# Editing a nanobody against a DUF2288 domain-containing protein

The target was a DUF2288 domain-containing protein from Pseudomonadota: MQDEFKSLRDKLHAEFAQVDWKEIERFFSRGMLINVSKELDLLAVAEAMANDDRKSVQFWIDSGGVARMTDDIALDFARRQPALWAVVVAPWILVQERIIH

The starting nanobody, numbered sequentially along its chain: QVQLQESGGGSVQAGGSLKLSCAASGRSFSRFNVGWFRQAPGQDREFVATIPPDGITYYADSVKGRFTISRDNAKNTGYLQMNSLKPEDTAVYYCAAIDPNFGGTAGVKYYWGQGTQVTVSS

Predicted structure:
Amino acid sequence: MQDEFKSLRDKLHAEFAQVDWKEIERFFSRGMLINVSKELDLLAVAEAMANDDRKSVQFWIDSGGVARMTDDIALDFARRQPALWAVVVAPWILVQERIIH
Amino acid sequence: QVQLQESGGGSVQAGGSLKLSCAASGRSFSRFNVGWFRQAPGQDREFVATIPPDGITYYADSVKGRFTISRDNAKNTGYLQMNSLKPEDTAVYYCAAIDPNFGGTAGVKYYWGQGTQVTVSS
């Protein structure tokens, strides 16, 4: 299956998912969730992380756009049940709330 | 387990159109991403397009603007509308249900159809 993709970008697009909080909640307690701010391109972040683009990832961490998911964000997602997008970049699951409107 | 059956393949002249269907059975399609892939003789299987349950479609560069992926979750069916077909589009086309199973140990799981032949004559 990995050979079916000419690029990592194609693979990430095929494999990212719309999820409910309940589907990924167990990974929060394991420390595996990374929150990606609404302003960033989720799959661009995922691609940079998978390619070890340390400079871009560090820039996003420093600017607050990429961070391990906090208790406050997890609680907010549990209460509001917003539309969430997720993609696996092992060992992490990147999560982004999608704004509808 | 989900089982997939493609249909709608056939022969067409260059510039023509075909619409492929992918009927799912055994389990609801509604949570899976639907993907289309193709394999020409002597080539590796290649990605064509994907559509998540309620998200943004994505296409390989080689088909962008000519192919349209869609789905009908109520009918448990995915579709690939192929327009402006070229001889290089000749391949066996496979539907895939893609389960981004975040609890799985091996990552994302793919369920494949049997394939349908598309032949484009010049």

All structures and binding outcomes here were computed, not measured.

## The binding loops

The first trial combined p.Pro52Arg in CDR2 with p.Ala106Pro in CDR3, replacing residues that had no consistent contact with the target. Computed binding went up, and this design became the parent, the base for further edits. Arg52 lay against the target's Phe16 and Trp85, while Pro106 settled among its Phe27, Met32, Val88 and Ile93. Covering these nonpolar surfaces probably helped, though neither edit was tested alone.

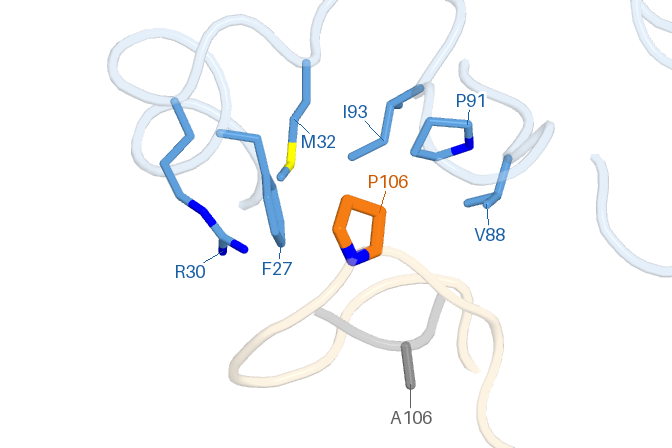
The p.Ala106Pro edit, with the old binder overlaid on the new pose: old side chain gray, new one orange, and target residues, including Phe27, Met32, Val88 and Ile93, blue. Dashes in these pictures mark polar contacts in a single prediction; the text follows the consensus of the predictions, so the two can differ.

Next came p.Asn33Tyr and p.Tyr110His. Asn33 in CDR1 had hydrogen-bonded to the target backbone at Ala14 and Phe16, and Tyr110 in CDR3 had leaned on and hydrogen-bonded to target Glu15. The variant was expected to be a far weaker binder and was dropped. It could not be placed reliably on the target, so its contacts were unknown. A bulky tyrosine may not have fitted where asparagine met the backbone.

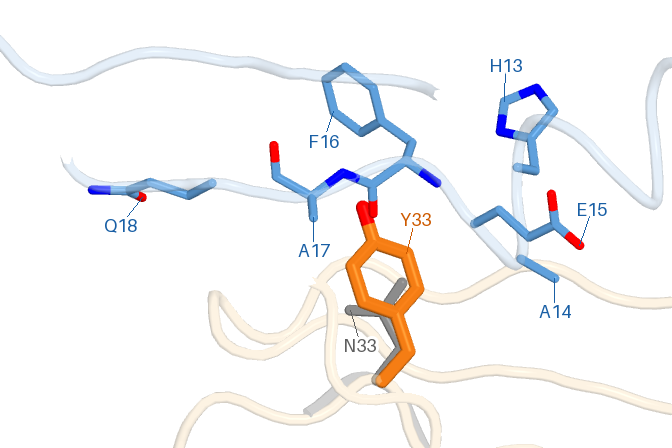
The p.Asn33Tyr edit, overlaid on the parent's pose near target Ala14, Glu15 and Phe16.

## CDR3 and the target's nonpolar patch

The single edit p.Gly104Asp changed a residue whose backbone hydrogen-bonded to target Arg30. Computed binding went up, and the edit was kept. Asp104 made the same backbone bond, so the contacts did not explain the gain. Replacing flexible glycine may have steadied the loop.

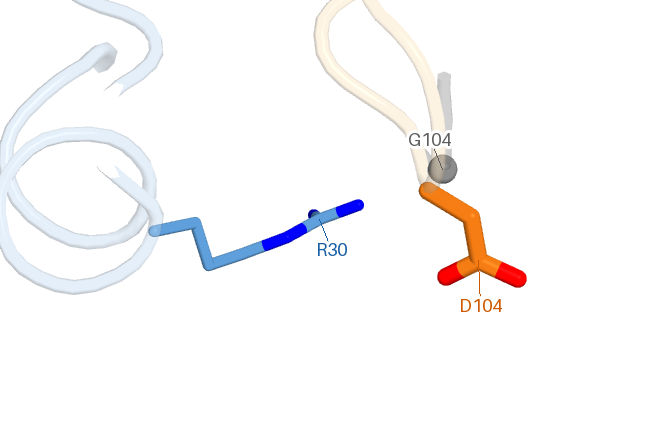
The p.Gly104Asp edit beside target Arg30.

The following trial paired p.Pro106Val with p.Val108His. Pro106 had occupied the nonpolar patch around target Phe27, and Val108 had touched target Glu15 and Val88. This design was expected to be a weaker binder, so the parent stayed. Val106 reached the same partners as proline, His108 added hydrogen bonds to Glu15, and the binder's Asp54 met target Trp85. The contacts did not account for the decline; losing proline's rigidity or partly burying a polar histidine might have.

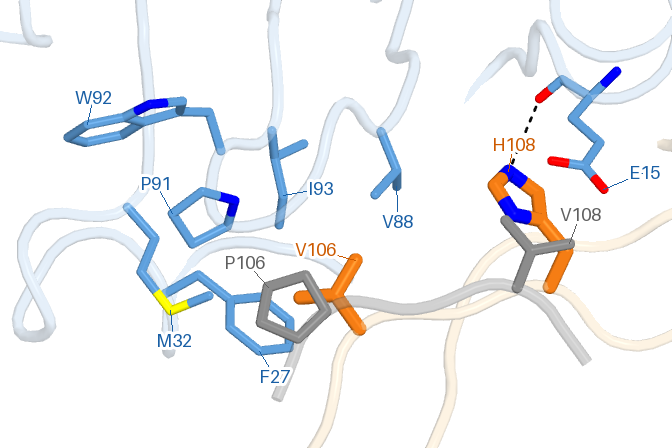
The p.Pro106Val and p.Val108His edits among target Glu15, Phe27, Met32, Val88 and Ile93.

Earlier in CDR3, p.Asp99Leu replaced a residue with no lasting target contact, and p.Pro100Leu replaced one resting on target Ala17. Computed binding went up, and both edits were carried forward. Leu99 still had no steady partner, but Leu100 spanned Ala17 and Ala86 on the target's strands, and framework Arg45 gained a salt bridge to target Glu4. Leucine plausibly filled space over the small alanines, although removing the charge at 99 could also have mattered.

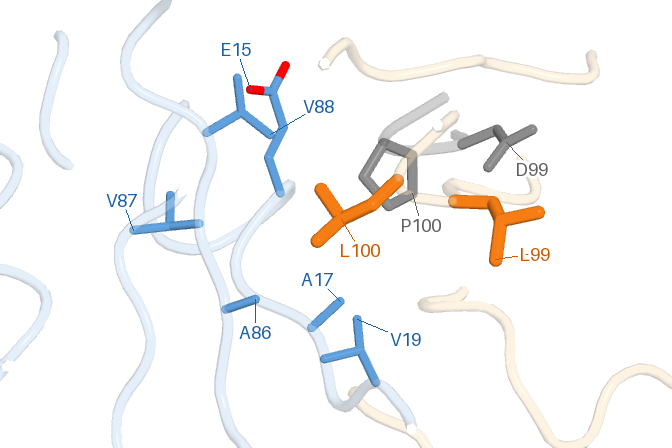
The p.Pro100Leu and p.Asp99Leu edits, with target Ala17, Val19, Ala86 and Val88.

Then p.Ile56Ser was tried with p.Phe102Leu. Ile56 in CDR2 had no regular partner, whereas Phe102 touched target Val19, Glu23, Ile24, Phe27 and Ile93, with a backbone hydrogen bond to Arg26. The result was expected to be a stronger binder and became the parent. Leu102 retained only Glu23, Phe27 and the Arg26 bond, and Ser56 grazed target Trp85. The binder's Arg52 gained a hydrogen bond to the backbone of target His13, while Arg45 lost its salt bridge. Smaller side chains may have let the loops seat better, but the contacts gave no clear answer.

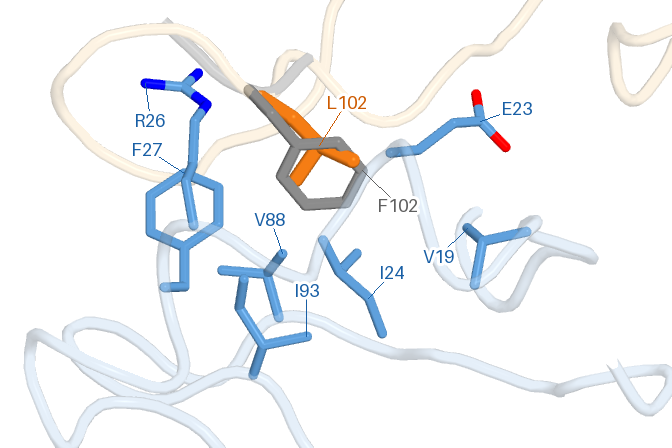
The p.Phe102Leu edit near target Val19, Glu23, Ile24, Arg26 and Phe27.

## The rim and the flanks of CDR3

In CDR2, p.Thr57Pro altered a residue that made no persistent contact. Computed binding stayed about level, and the edit was not adopted. Pro57 was equally disengaged, which probably explained the tolerance, even though the binder's Asp54 lost touch with target Trp85.

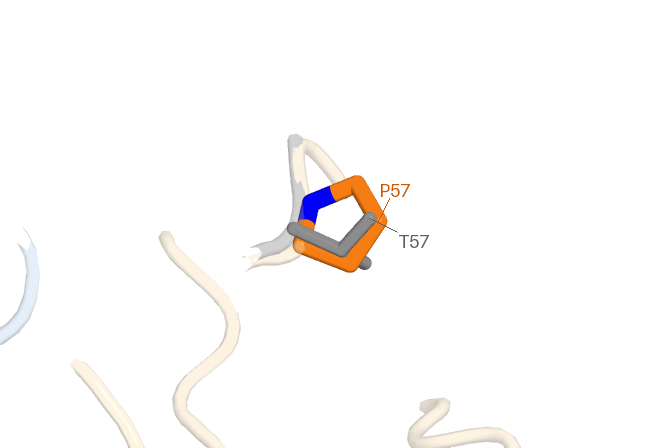
The p.Thr57Pro edit, with no target residue near enough to draw.

Another trial joined p.Leu100Glu to p.Tyr110Phe. Leu100 had covered target Ala17 and Ala86, while Tyr110 lay against target Phe5 and Glu15 and hydrogen-bonded to the latter. Computed binding went down sharply, and the parent stood. Glu100 kept only Ala17 and Phe110 only Phe5; the binder's Ile98 and Leu102 also came away from target Glu15 and Phe27, respectively. A charge on a nonpolar surface and the missing tyrosine hydroxyl were both plausible costs.

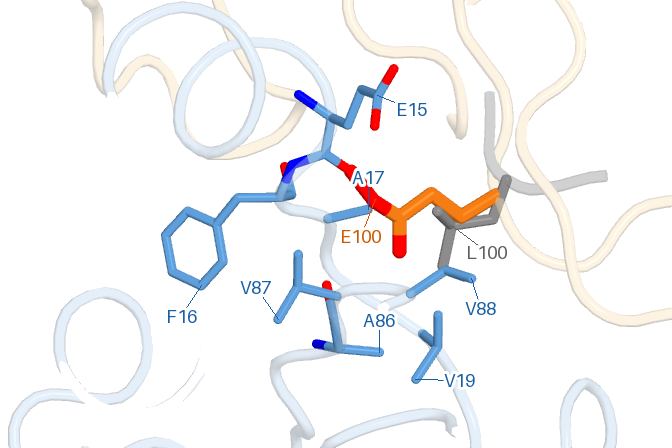
The p.Leu100Glu edit near target Ala17, Val19 and Ala86.

The edits p.Arg31Pro and p.Asp104Thr came next. Arg31 in CDR1 had formed salt bridges with target Asp20 and Glu23, and Asp104 had its backbone bond to target Arg30. The variant was expected to bind about as well as the parent, which was retained. Pro31 found no stable contact, Thr104 preserved the backbone bond, and the binder's Trp112 reached target Glu4. Unless the edits offset each other, neither the salt bridges nor the charge at 104 seemed essential.

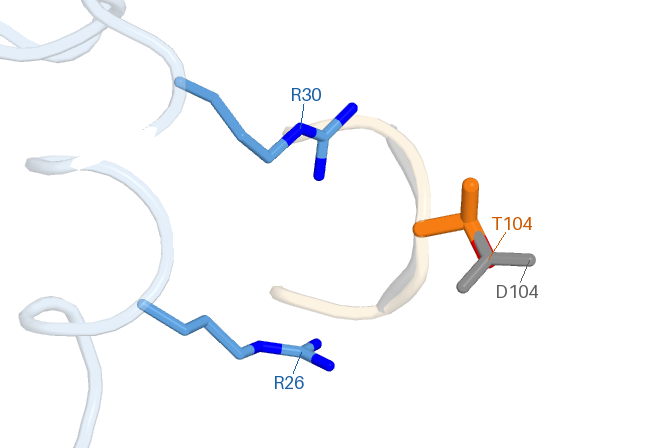
The p.Asp104Thr edit with target Arg26 and Arg30.

## Along the target's helices

In the trial of p.Tyr58Glu and p.Leu102Pro, both original residues faced helices. Tyr58 in CDR2 had rested on target Asp10 and His13, hydrogen-bonding to Asp10, and Leu102 had contacted target Glu23, Arg26 and Phe27. Computed binding went down, and the pair was discarded. Glu58 only brushed His13, Pro102 only brushed Arg26, and framework contacts shifted from target Glu4 toward Lys6. Glutamate probably suited the acidic Asp10 poorly, and proline may have distorted CDR3.

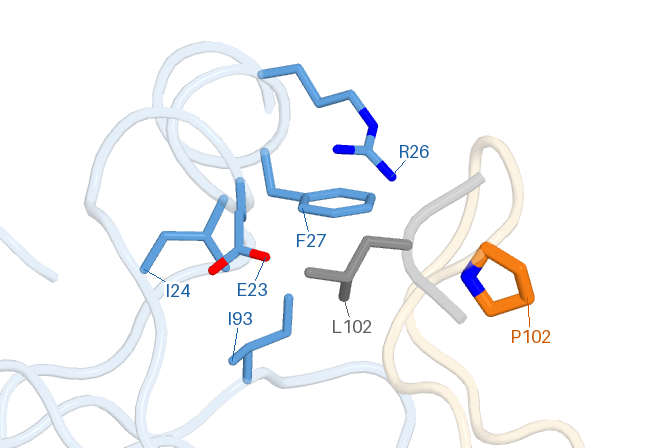
The p.Leu102Pro edit near target Glu23, Arg26 and Phe27.

The same residues, with the same contacts around target Asp10 and Phe27, were then changed by p.Tyr58Arg and p.Leu102Val. A weaker binder was expected, and the parent remained. Arg58 formed a salt bridge with Asp10 but sat near the target's positively charged Arg9, while Val102 made only glancing contact with target Arg26. Repulsion may have cancelled the bridge's benefit, and valine seemed too short to reach Phe27.

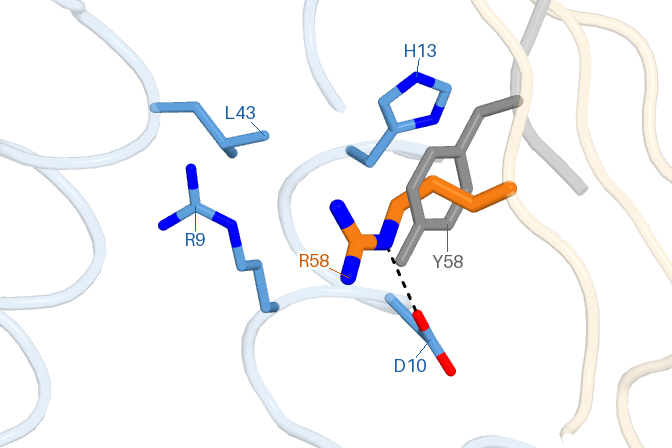
The p.Tyr58Arg edit with target Arg9, Asp10, His13 and Leu43.

Next, p.Tyr58Arg was paired with p.Tyr110Gln, replacing the tyrosines that hydrogen-bonded to target Asp10 and Glu15. Computed binding went down steeply, and neither edit was kept. Arg58 bridged to Asp10 and hydrogen-bonded to target His13. Gln110 still bonded to Glu15 but lost the ring's close fit against that residue and target Phe5. A hydrogen bond alone thus seemed insufficient at 110, although framework contacts also shifted.

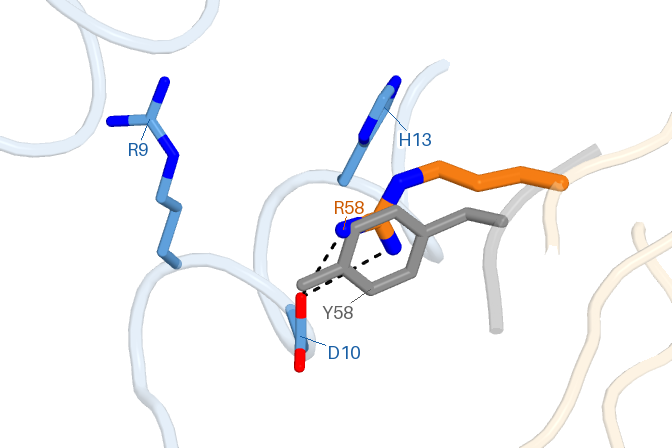
The p.Tyr58Arg edit beside target Arg9, Asp10 and His13.

A further trial made p.Arg52Tyr and p.Val108Thr. Arg52 had hydrogen-bonded to target His13 and lain against Phe16 and Trp85, while Val108 touched target Glu15. Computed binding hardly moved, so the parent was unchanged. Tyr52 kept the bond to the His13 backbone and the contacts with Phe16 and Trp85, adding target Gln18, and Thr108 gained a hydrogen bond to Glu15. Each replacement apparently did much the same job as its predecessor.

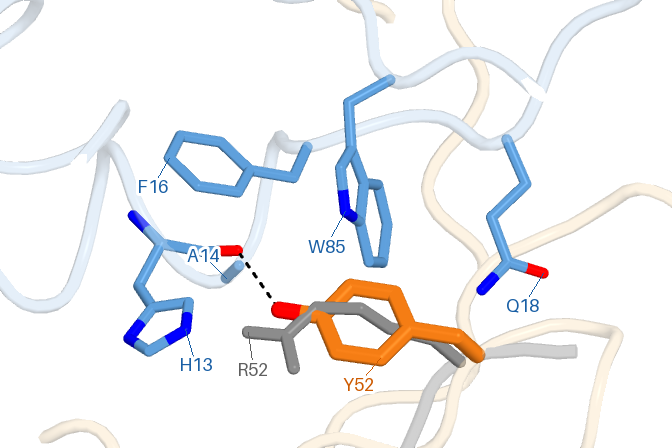
The p.Arg52Tyr edit among target His13, Phe16, Gln18 and Trp85.

## CDR3 and position 58 of CDR2

The edit p.Gly107Ser added a small side chain where the binder just skimmed target Val88. The variant was expected to be a comparable binder and was not taken forward. Ser107 touched Val88 just as lightly, and Leu102 picked up target Ile24. There seemed to be room for serine but little for it to do.

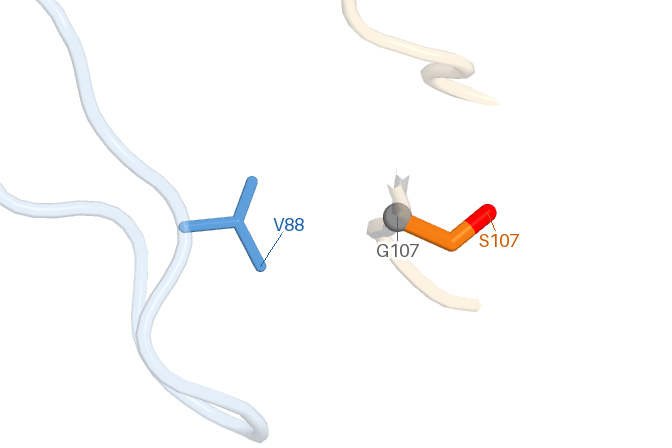
The p.Gly107Ser edit beside target Val88.

Then came p.Asp104Trp with p.Tyr110His. The Asp104 backbone had bonded to target Arg30, and Tyr110 had engaged target Phe5 and Glu15. Computed binding went down, leaving the parent in place. Trp104 kept the bond and also leaned on Arg30, but His110 retained only Phe5, and the binder's Gly103 lost its backbone bond to target Arg26. Losing Glu15 was a likely cost, though tryptophan may also have disturbed the loop.

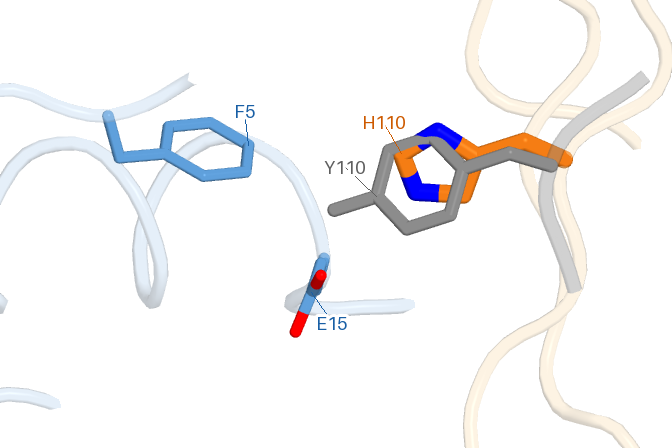
The p.Tyr110His edit with target Phe5 and Glu15.

With p.Tyr58Ser and p.Leu102Met, a trial replaced the ring on target Asp10 and His13 and the leucine on target Glu23 and Phe27. This design was expected to be a weaker binder and was set aside. Ser58 hydrogen-bonded to His13 but no longer reached Asp10. Met102 held Glu23 and the backbone bond to target Arg26 but missed Phe27. Either loss could have been responsible.

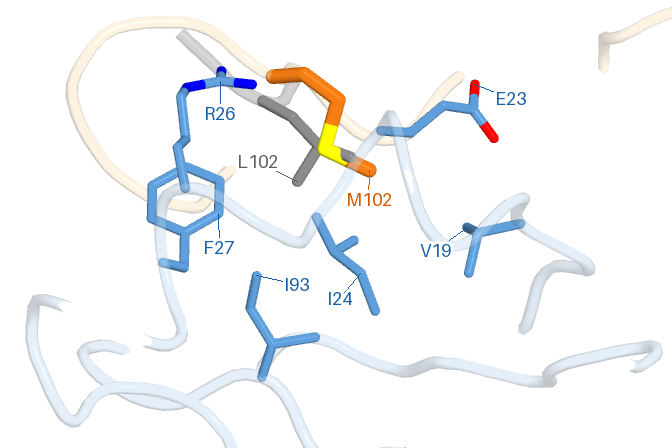
The p.Leu102Met edit near target Glu23, Ile24, Arg26 and Phe27.

The edits p.Tyr58Phe and p.Leu100Tyr removed the hydroxyl facing target Asp10 and enlarged the residue over target Ala17 and Ala86. Computed binding went down by a wide margin, and both were rejected. Phe58 lay against target Arg9, Asp10 and His13 without a hydrogen bond, while Tyr100 left Ala17 and contacted target Val19, Ala86 and Val88. The lost bond, an oversized ring at 100, or both probably hurt.

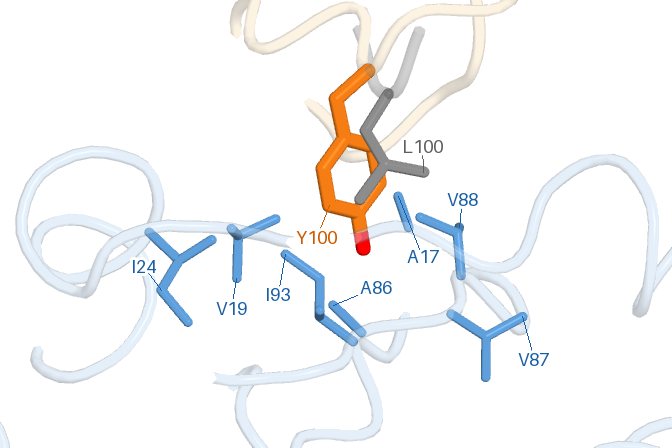
The p.Leu100Tyr edit among target Ala17, Val19, Ala86 and Val88.

## The whole interface

The best design carried p.Pro52Arg, p.Ile56Ser, p.Asp99Leu, p.Pro100Leu, p.Phe102Leu, p.Gly104Asp and p.Ala106Pro. It was expected to be a far stronger binder than the starting nanobody, and its interface was modelled with confidence.

Its sequence: QVQLQESGGGSVQAGGSLKLSCAASGRSFSRFNVGWFRQAPGQDREFVATIRPDGSTYYADSVKGRFTISRDNAKNTGYLQMNSLKPEDTAVYYCAAILLNLGDTPGVKYYWGQGTQVTVSS

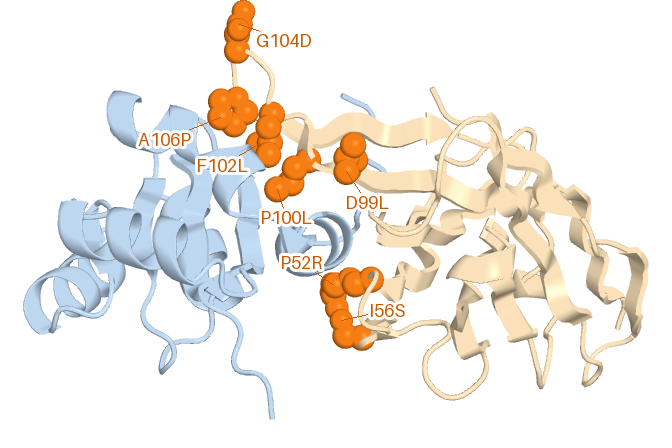
The final complex, with the target pale blue, the binder pale orange and the changed side chains as orange spheres.

The predictions favored a CDR3 that covered the target's nonpolar surface with modestly sized side chains: Leu100 over Ala17 and Ala86, Leu102 against Phe27, and Pro106 among Phe27, Met32, Val88 and Ile93. They also favored tyrosines at binder positions 58 and 110, each offering a ring and a hydrogen bond to a target acid, Asp10 or Glu15. The binder's Asn33 and framework Phe47 bonded to the target backbone, and position 52 accepted arginine or tyrosine against target Phe16 and Trp85.

Aspartate over glycine at 104 was the only gain isolated by a single edit, so the other preferences rested on pairs. With that caution, the predictions argued against replacing either tyrosine, adding bulk at 33, putting an acid or a large ring at 100, or losing contact with target Phe27 at 102.